The binder covered an exposed strand near the N terminus of large ribosomal subunit protein eL31 from the TACK group, together with neighbouring loops and helical surface. This region mixed hydrophobic side chains with acidic residues and numerous lysines and arginines. All structures and outcomes described here were computed, not measured.

Target sequence: MSESKLDEIIFTVPLWKAYRTGRYRRAKKAILVLKEEILKRLKEDEGRIVIDQKLNQRIWARGIRKPPRKLLVKLRKQEDGKILVTLP

Starting minibinder, 91 residues: DEEEEEEDEDGDYFMLPVTKRSDGSYRIDVYTNDEMKMVIEIDKDGGKIKKERKKMSKKEVDKLIKFILKDFGKVLPPSILEKLIKVILEQ

Structure prediction before any mutation:
Amino acid sequence: MSESKLDEIIFTVPLWKAYRTGRYRRAKKAILVLKEEILKRLKEDEGRIVIDQKLNQRIWARGIRKPPRKLLVKLRKQEDGKILVTLP
Amino acid sequence: DEEEEEEDEDGDYFMLPVTKRSDGSYRIDVYTNDEMKMVIEIDKDGGKIKKERKKMSKKEVDKLIKFILKDFGKVLPPSILEKLIKVILEQ
């Protein structure tokens, strides 16, 4: 028997490190930075990060050169060990 | 590669991982510039500082409250926000 409720973690992920790469790769780098920061803060080095499509669209919304410099996200660890990342 | 320069007005940044527990309580870890400052737990009875590493100045407190309202103002229940701000002001 399982309890259906899981803890949710909400925090602001800094993405400004993505601006240190070439401007035509910033949005892709921002996704990588997002994953790295999540793993660092959860103290996990093997977690699989699943980024929700709406969150991905938010990162690309202003084009490849202007990802958000920070992003508020909600994390939920799923039963298969994946970490689902959504907009709050 | 050249970064777009953005003037950091004070150089401080906050990161507040908020854990909403299944029992309805909240845990807020407060970091300034990657340094843990305090851990706050909030339940139906109120908020309490569980761990405090370093007391924040009045200027830092003002900035933290603005950050919380800006980033979490529409995400957290108003009662939780009120308790969180109260604990931070009373630190």

Each mutant was made from, and compared with, the best design up to that point, called the parent sequence.

## Mutant 1: R21→Y + D71→G

Binder R21, in the first strand, lay against target D7, while binder D71, in the first helix, hydrogen-bonded to target T12 and formed a salt bridge with target K70. The pair of swaps was predicted to be a wash and was not kept. Y21 leaned on target L6, and G71 only grazed target L72. A new backbone hydrogen bond between binder K20 and target D7 may have offset the lost polar contacts.

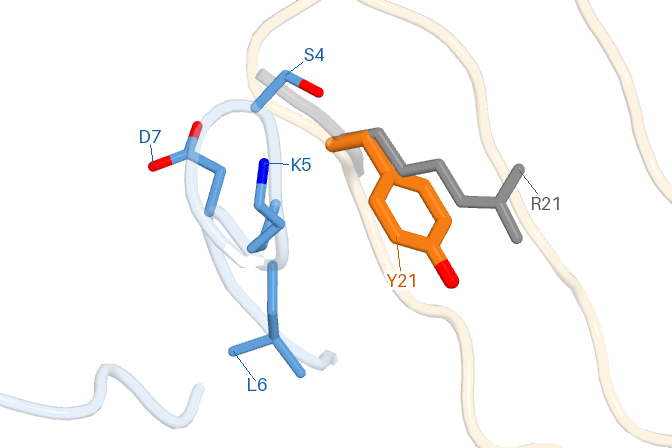
R21→Y beside target S4, K5, L6 and D7, with the old side chain gray, the new one orange and target residues blue. Dashes in these pictures mark polar contacts in a single prediction; a bond that most other predictions lack is treated as absent in the text.

## Mutant 2: P17→R + K20→N

In the binder's first strand, P17 rested on target F11, and K20 paired through its backbone with target E8. Next to the parent sequence, this mutant was predicted to bind about equally well, and it was set aside. R17 reached target I9 and hydrogen-bonded to the backbone of target R41. N20 preserved the pairing, which does not require a lysine side chain.

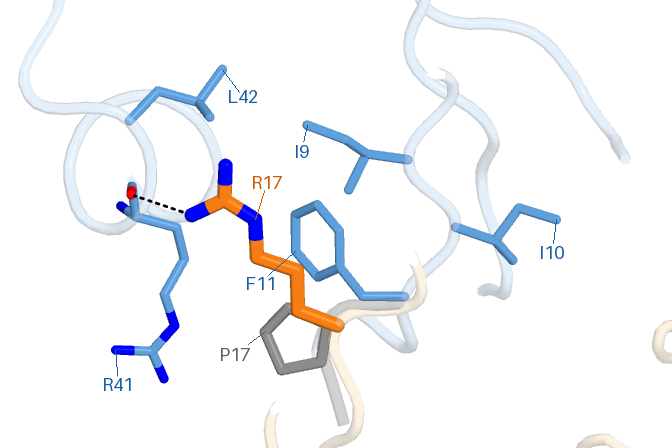
P17→R with target I9, F11 and R41.

## Mutant 3: V18→A

Binder V18, in the same strand, was hydrogen-bonded backbone to backbone with target I10. The V18→A form performed worse than the parent sequence in the prediction and could not be placed reliably on the target. Alanine favours strands less than β-branched valine does, so the swap may have loosened the pairing.

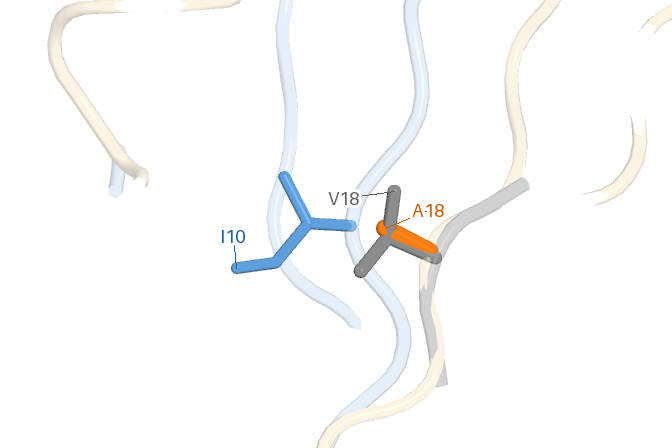
V18→A next to target I10.

## Mutant 4: Y13→R

Binder Y13 sat in a loop without lasting contact with the target. The binder with Y13→R was expected to bind about as avidly as the parent sequence, which was retained. Arginine found no stable partner either, probably explaining why the added charge mattered little.

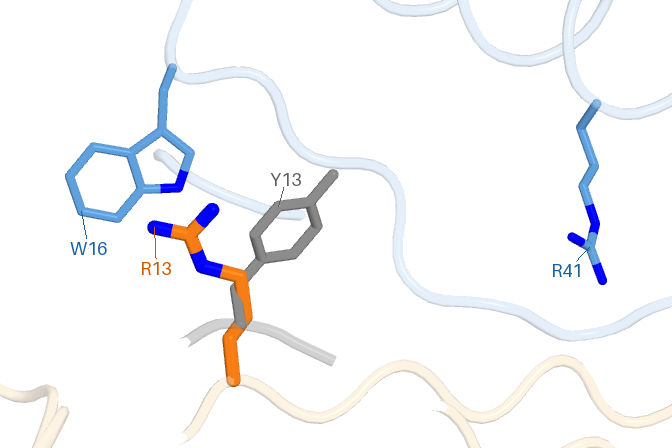
Y13→R with target W16 and R41.

## Mutant 5: E6→W + K20→E

Binder loop residue E6 formed a salt bridge with target R69, and binder K20 paired with the backbone of target E8. The computed effect on binding, judged against the parent sequence, was a large reduction. No dependable bound structure emerged. Glutamate at position 20 may have been repelled by target D7 and E8, although the bulky tryptophan could also have contributed.

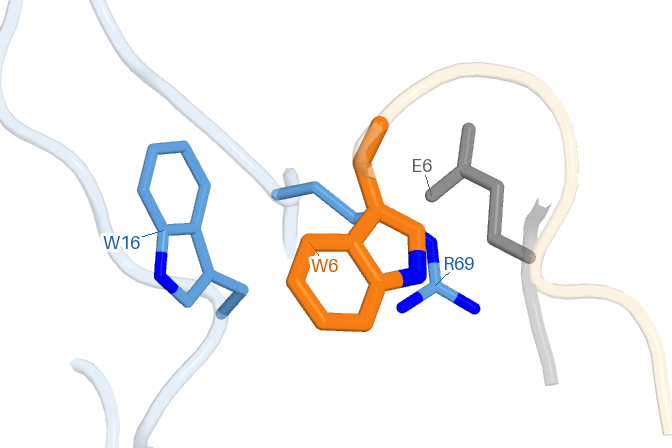
E6→W near target W16 and R69, with the mutant superimposed on the earlier design's pose.

## Mutant 6: E6→N + M15→E

Binder E6 paired with the charge of target R69, and M15, in the binder's first strand, lay against target F11 and R41. With both swaps in the binder, predicted affinity held, and the parent sequence stayed in place. N6 had no persistent partner. E15 touched target P14 and formed a salt bridge with target R41, though close to the acidic target E37. One ion pair may have compensated for the other.

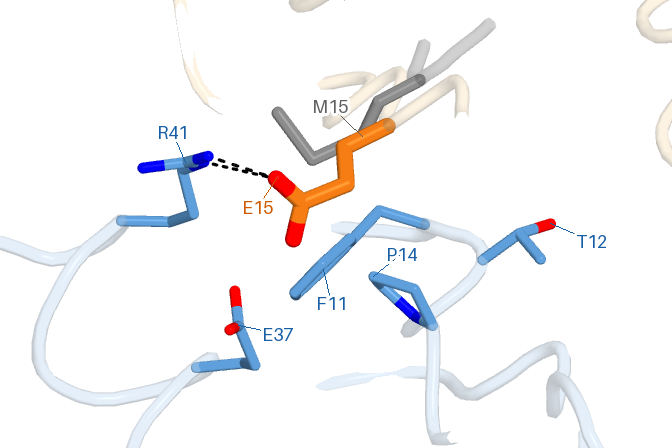
M15→E among target F11, P14, E37 and R41.

## Mutant 7: E4→D

E4, in the binder's acidic N-terminal loop, also formed a salt bridge with target R69. E4→D was predicted to make little difference and was not adopted. The shorter aspartate only brushed target K66, and binder positions 4 and 6 both lost their bridges to target R69, suggesting that these pairs contributed little.

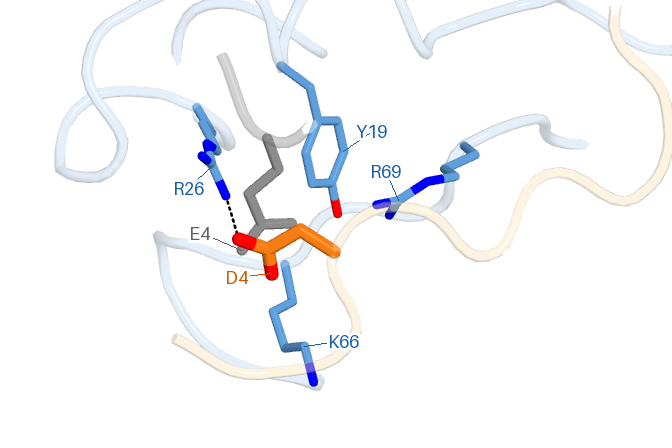
E4→D near target R26, K66 and R69, with the old binder superimposed on the new pose.

## Mutant 8: L16→K

L16, in the binder's first strand, made only glancing contact with target I10 and F11. Compared with the parent sequence, the L16→K mutant was modelled to bind worse, and its position on the target was uncertain. Since leucine had hardly touched the target, it may have supported the binder's own fold in a way that a charged residue could not.

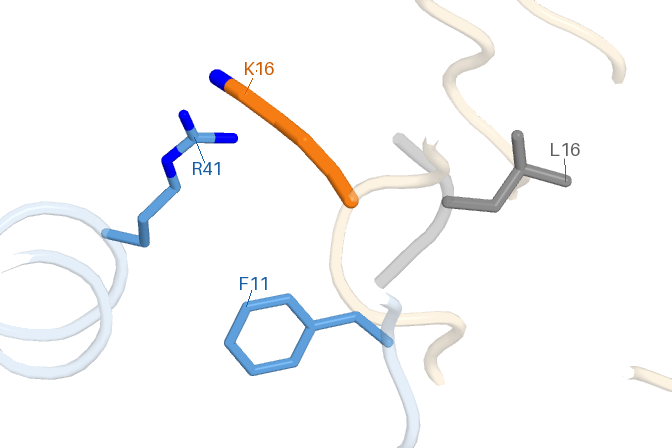
L16→K with target F11 and R41.

## Mutant 9: D71→P + V75→I

Binder D71 engaged target T12 and K70, while V75, in the loop after the binder's first helix, rested on target I10 and P88. This form fared worse against the target than the parent sequence in the prediction, with no reliable docking. Proline lacks a backbone amide hydrogen and may have distorted the helix, but the two swaps were not separated.

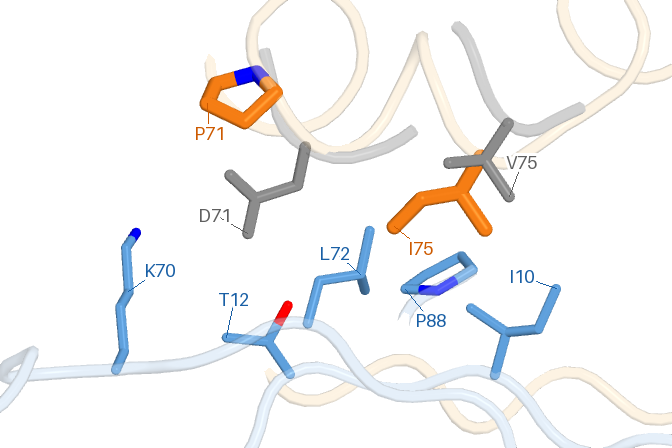
D71→P + V75→I near target I10, T12, K70 and P88, with the mutant superimposed on the earlier design's pose.

## Mutant 10: L16→E

Binder L16, at the fringe of target I10 and F11, was swapped for glutamate. This binder was expected to bind far less avidly than the parent sequence and had no well-defined pose. Charges of both signs had now been unfavourable here, consistent with a need for a hydrophobic side chain to hold the strand in place.

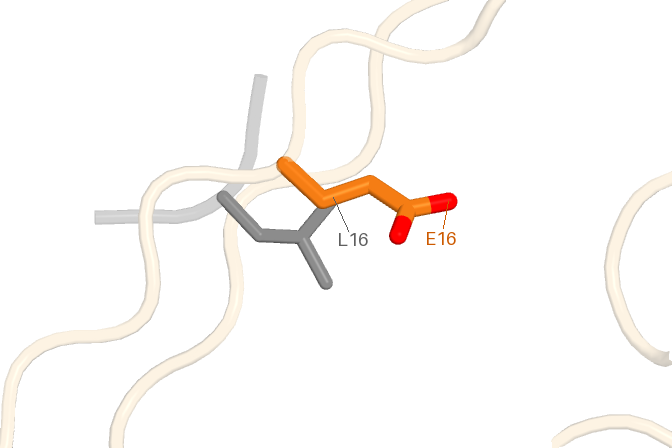
L16→E, with no target residue near enough to be drawn.

## Mutant 11: Y13→F + V75→I

Binder Y13 had no steady partner, and binder V75 touched target I10 and P88. The predicted effect relative to the parent sequence was neutral, and neither swap was kept. F13 grazed target R41, and I75 settled on target L72, apparently exchanging one hydrophobic contact for another. This tolerance pointed to proline as the likelier problem in mutant 9.

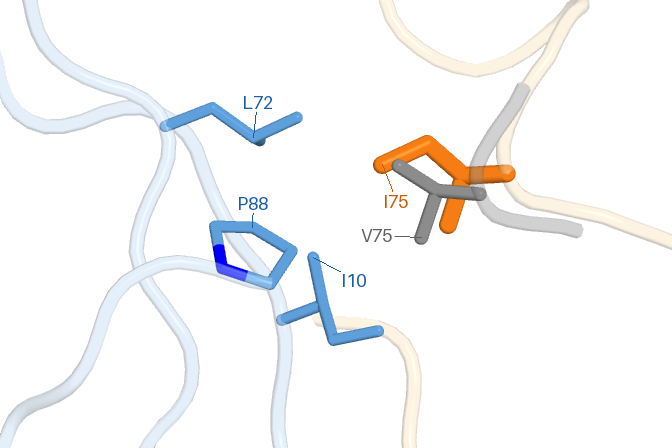
V75→I beside target I10, L72 and P88.

## Mutant 12: S22→W

S22, in the loop after the binder's first strand, touched target K5 and hydrogen-bonded through its backbone to target D7. When tryptophan was put there, computed affinity held, leaving the parent sequence unchanged. W22 made the same contacts, so its large ring apparently found nothing further to grip.

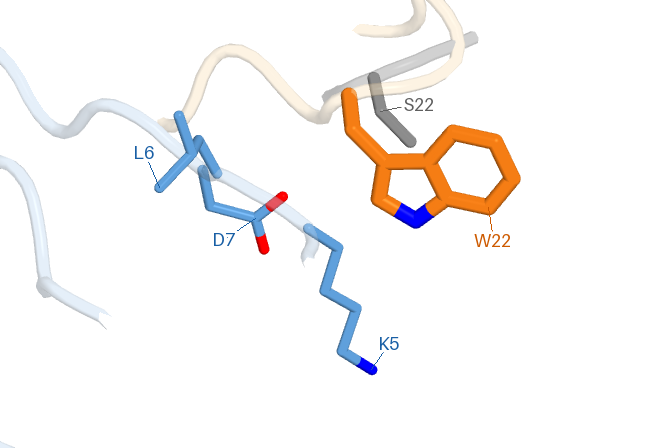
S22→W with target K5, L6 and D7.

## Mutant 13: D10→P + T19→F

Binder loop residue D10 had no lasting contact, and T19, in the binder's first strand, lay against target D7 and I9. D10→P + T19→F was predicted to be an improvement and became the parent sequence.

P10 rested on target W16, and F19 covered target L6 and I9. Backbone pairing extended, joining binder K20 to target D7 and binder S22 to target K5. Proline stacks well on aromatic rings, and phenylalanine suits an aliphatic patch, so either swap or both could have supplied the gain.

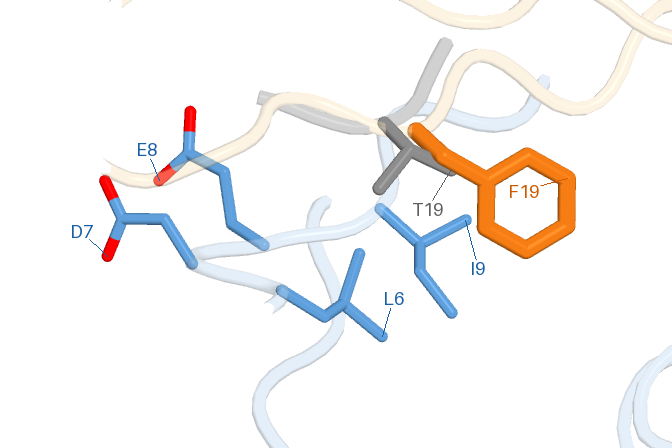
T19→F alongside target L6, D7, E8 and I9.

## Mutant 14: M15→E

In the new parent sequence, binder M15 touched target F11, P14 and R41. Next to that parent, the M15→E mutant was predicted to bind better, and the swap was carried forward. E15 still lay against target F11 and P14 and added a salt bridge with target R41, which presumably outweighed repulsion from target E37. Binder Y13 also came to rest on target W16. The same swap had brought no gain in mutant 6, where E6→N or the earlier background may have masked it.

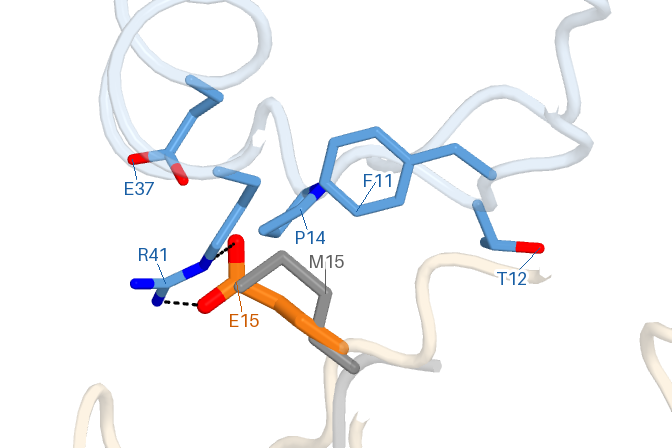
M15→E with target F11, P14, E37 and R41.

## Mutant 15: P17→F

Binder P17 now rested on target F11 and R41. Against the target, the P17→F form was computed to perform far worse than the parent sequence. F17 kept both contacts and added target I9, but binder F19 lost touch with target L42, and binder K20 lost a salt bridge with target D7. The rigid ring may have displaced its neighbours, although these modest changes did not fully explain so large a drop.

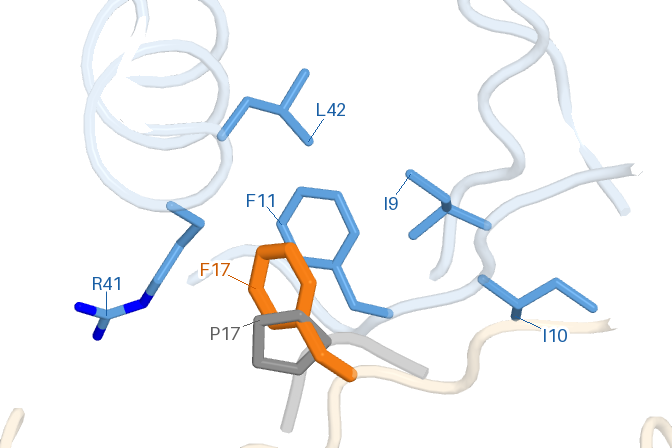
P17→F among target I9, F11, R41 and L42.

## Mutant 16: L16→M + P17→M

Binder L16 skimmed target I10 and F11, and binder P17 contacted target F11 and R41. The binder with both methionines was expected to bind more avidly than the parent sequence and replaced it.

M16 formed a backbone pairing with target T12, M17 retained the proline's contacts, and binder D71 and F72 closed onto target T12. Removing proline may have let the strand pair more regularly, with flexible methionine fitting where phenylalanine had not and position 16 remaining hydrophobic. Neither swap was tested alone.

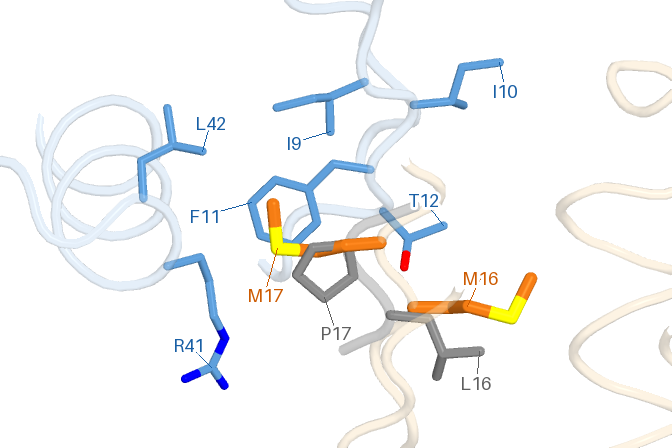
L16→M + P17→M with target I10, F11, T12 and R41.

## Mutant 17: D34→W

Binder loop residue D34 formed salt bridges with K40 and R41 on a target helix, close to target E37. The modelled effect of D34→W, judged against the parent sequence, was a large loss of binding. Tryptophan found no stable contact, and binder E9 and P10 lost their hold on target W16, as did E9 on target R20. The aspartate had probably anchored the loop to the basic patch.

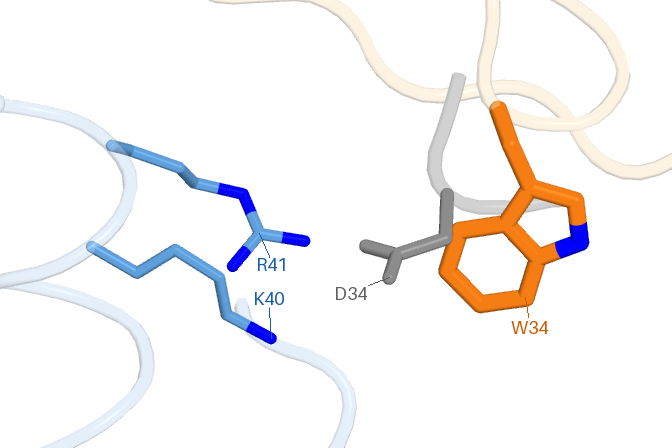
D34→W near target K40 and R41.

## Mutant 18: E15→Q

Binder E15 touched target P14 and formed a salt bridge with target R41. When glutamine was put in its place, predicted affinity fell. Q15 kept the contact with target P14 but offered target R41 only a hydrogen bond. Because the two side chains are nearly identical in shape, the negative charge was the likely source of glutamate's advantage.

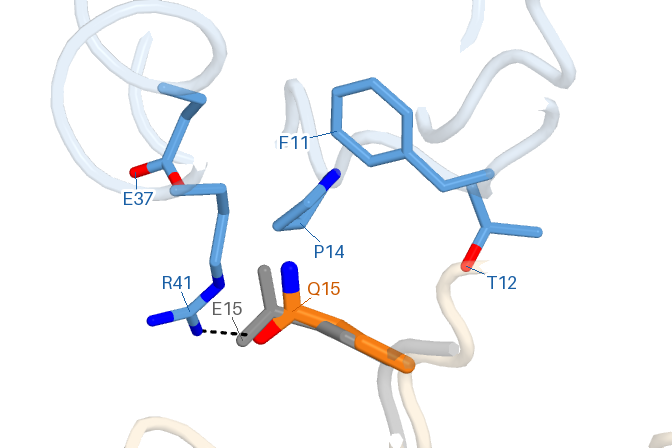
E15→Q beside target P14, E37 and R41.

## Mutant 19: E5→Q

E5, in the binder's N-terminal loop, had no consistent contact with the target. E5→Q was predicted to be a wash and was not retained. Glutamine was equally unengaged, suggesting that this charge was dispensable because it lacked a partner.

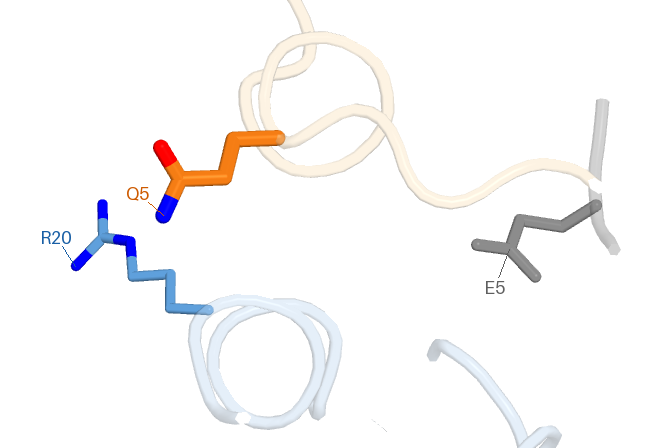
E5→Q near target R20, with the old binder superimposed on the new pose.

## Final design

The best design was mutant 16, which carried D10→P + M15→E + L16→M + P17→M + T19→F. It was predicted to bind far better than the starting design, and its interface was modelled with confidence.

Final sequence: DEEEEEEDEPGDYFEMMVFKRSDGSYRIDVYTNDEMKMVIEIDKDGGKIKKERKKMSKKEVDKLIKFILKDFGKVLPPSILEKLIKVILEQ

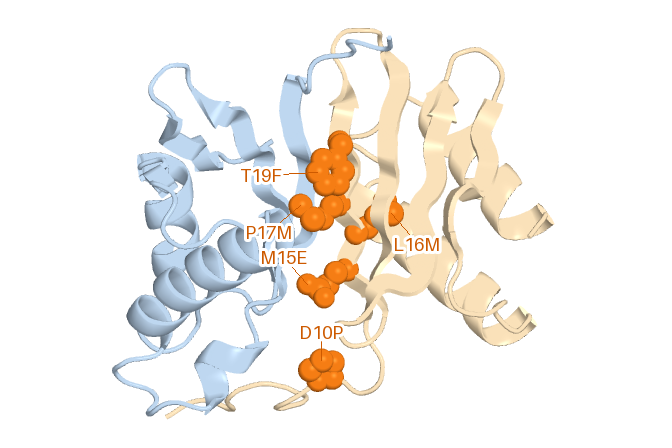
The whole final complex, with the target pale blue, the binder pale orange and side chains that differ from the start as orange spheres.

## What the target favoured

The predictions favoured a binder segment, positions 16 to 22, paired backbone to backbone along target K5 to T12. It did best with a hydrophobic residue at 16, flexible methionine at 17 against target F11 and R41, valine at 18, and phenylalanine at 19 over target L6 and I9. Binder P10 on target W16, and binder F72 and V75 on target I10 and L72, extended the nonpolar contact. The gains at 10 and 19, and at 16 and 17, were seen only in pairs.

Acidic side chains were favoured at binder 15, facing target R41, and at binder 34, facing target K40 and R41, whereas individual charges near the binder's N terminus appeared to matter little. The predictions argued against a charge at binder 16, phenylalanine at 17, alanine at 18, and loss of the acid at 15 or 34. On the weaker evidence of paired swaps, they also disfavoured glutamate at 20 or tryptophan at 6, and proline in the helix at 71.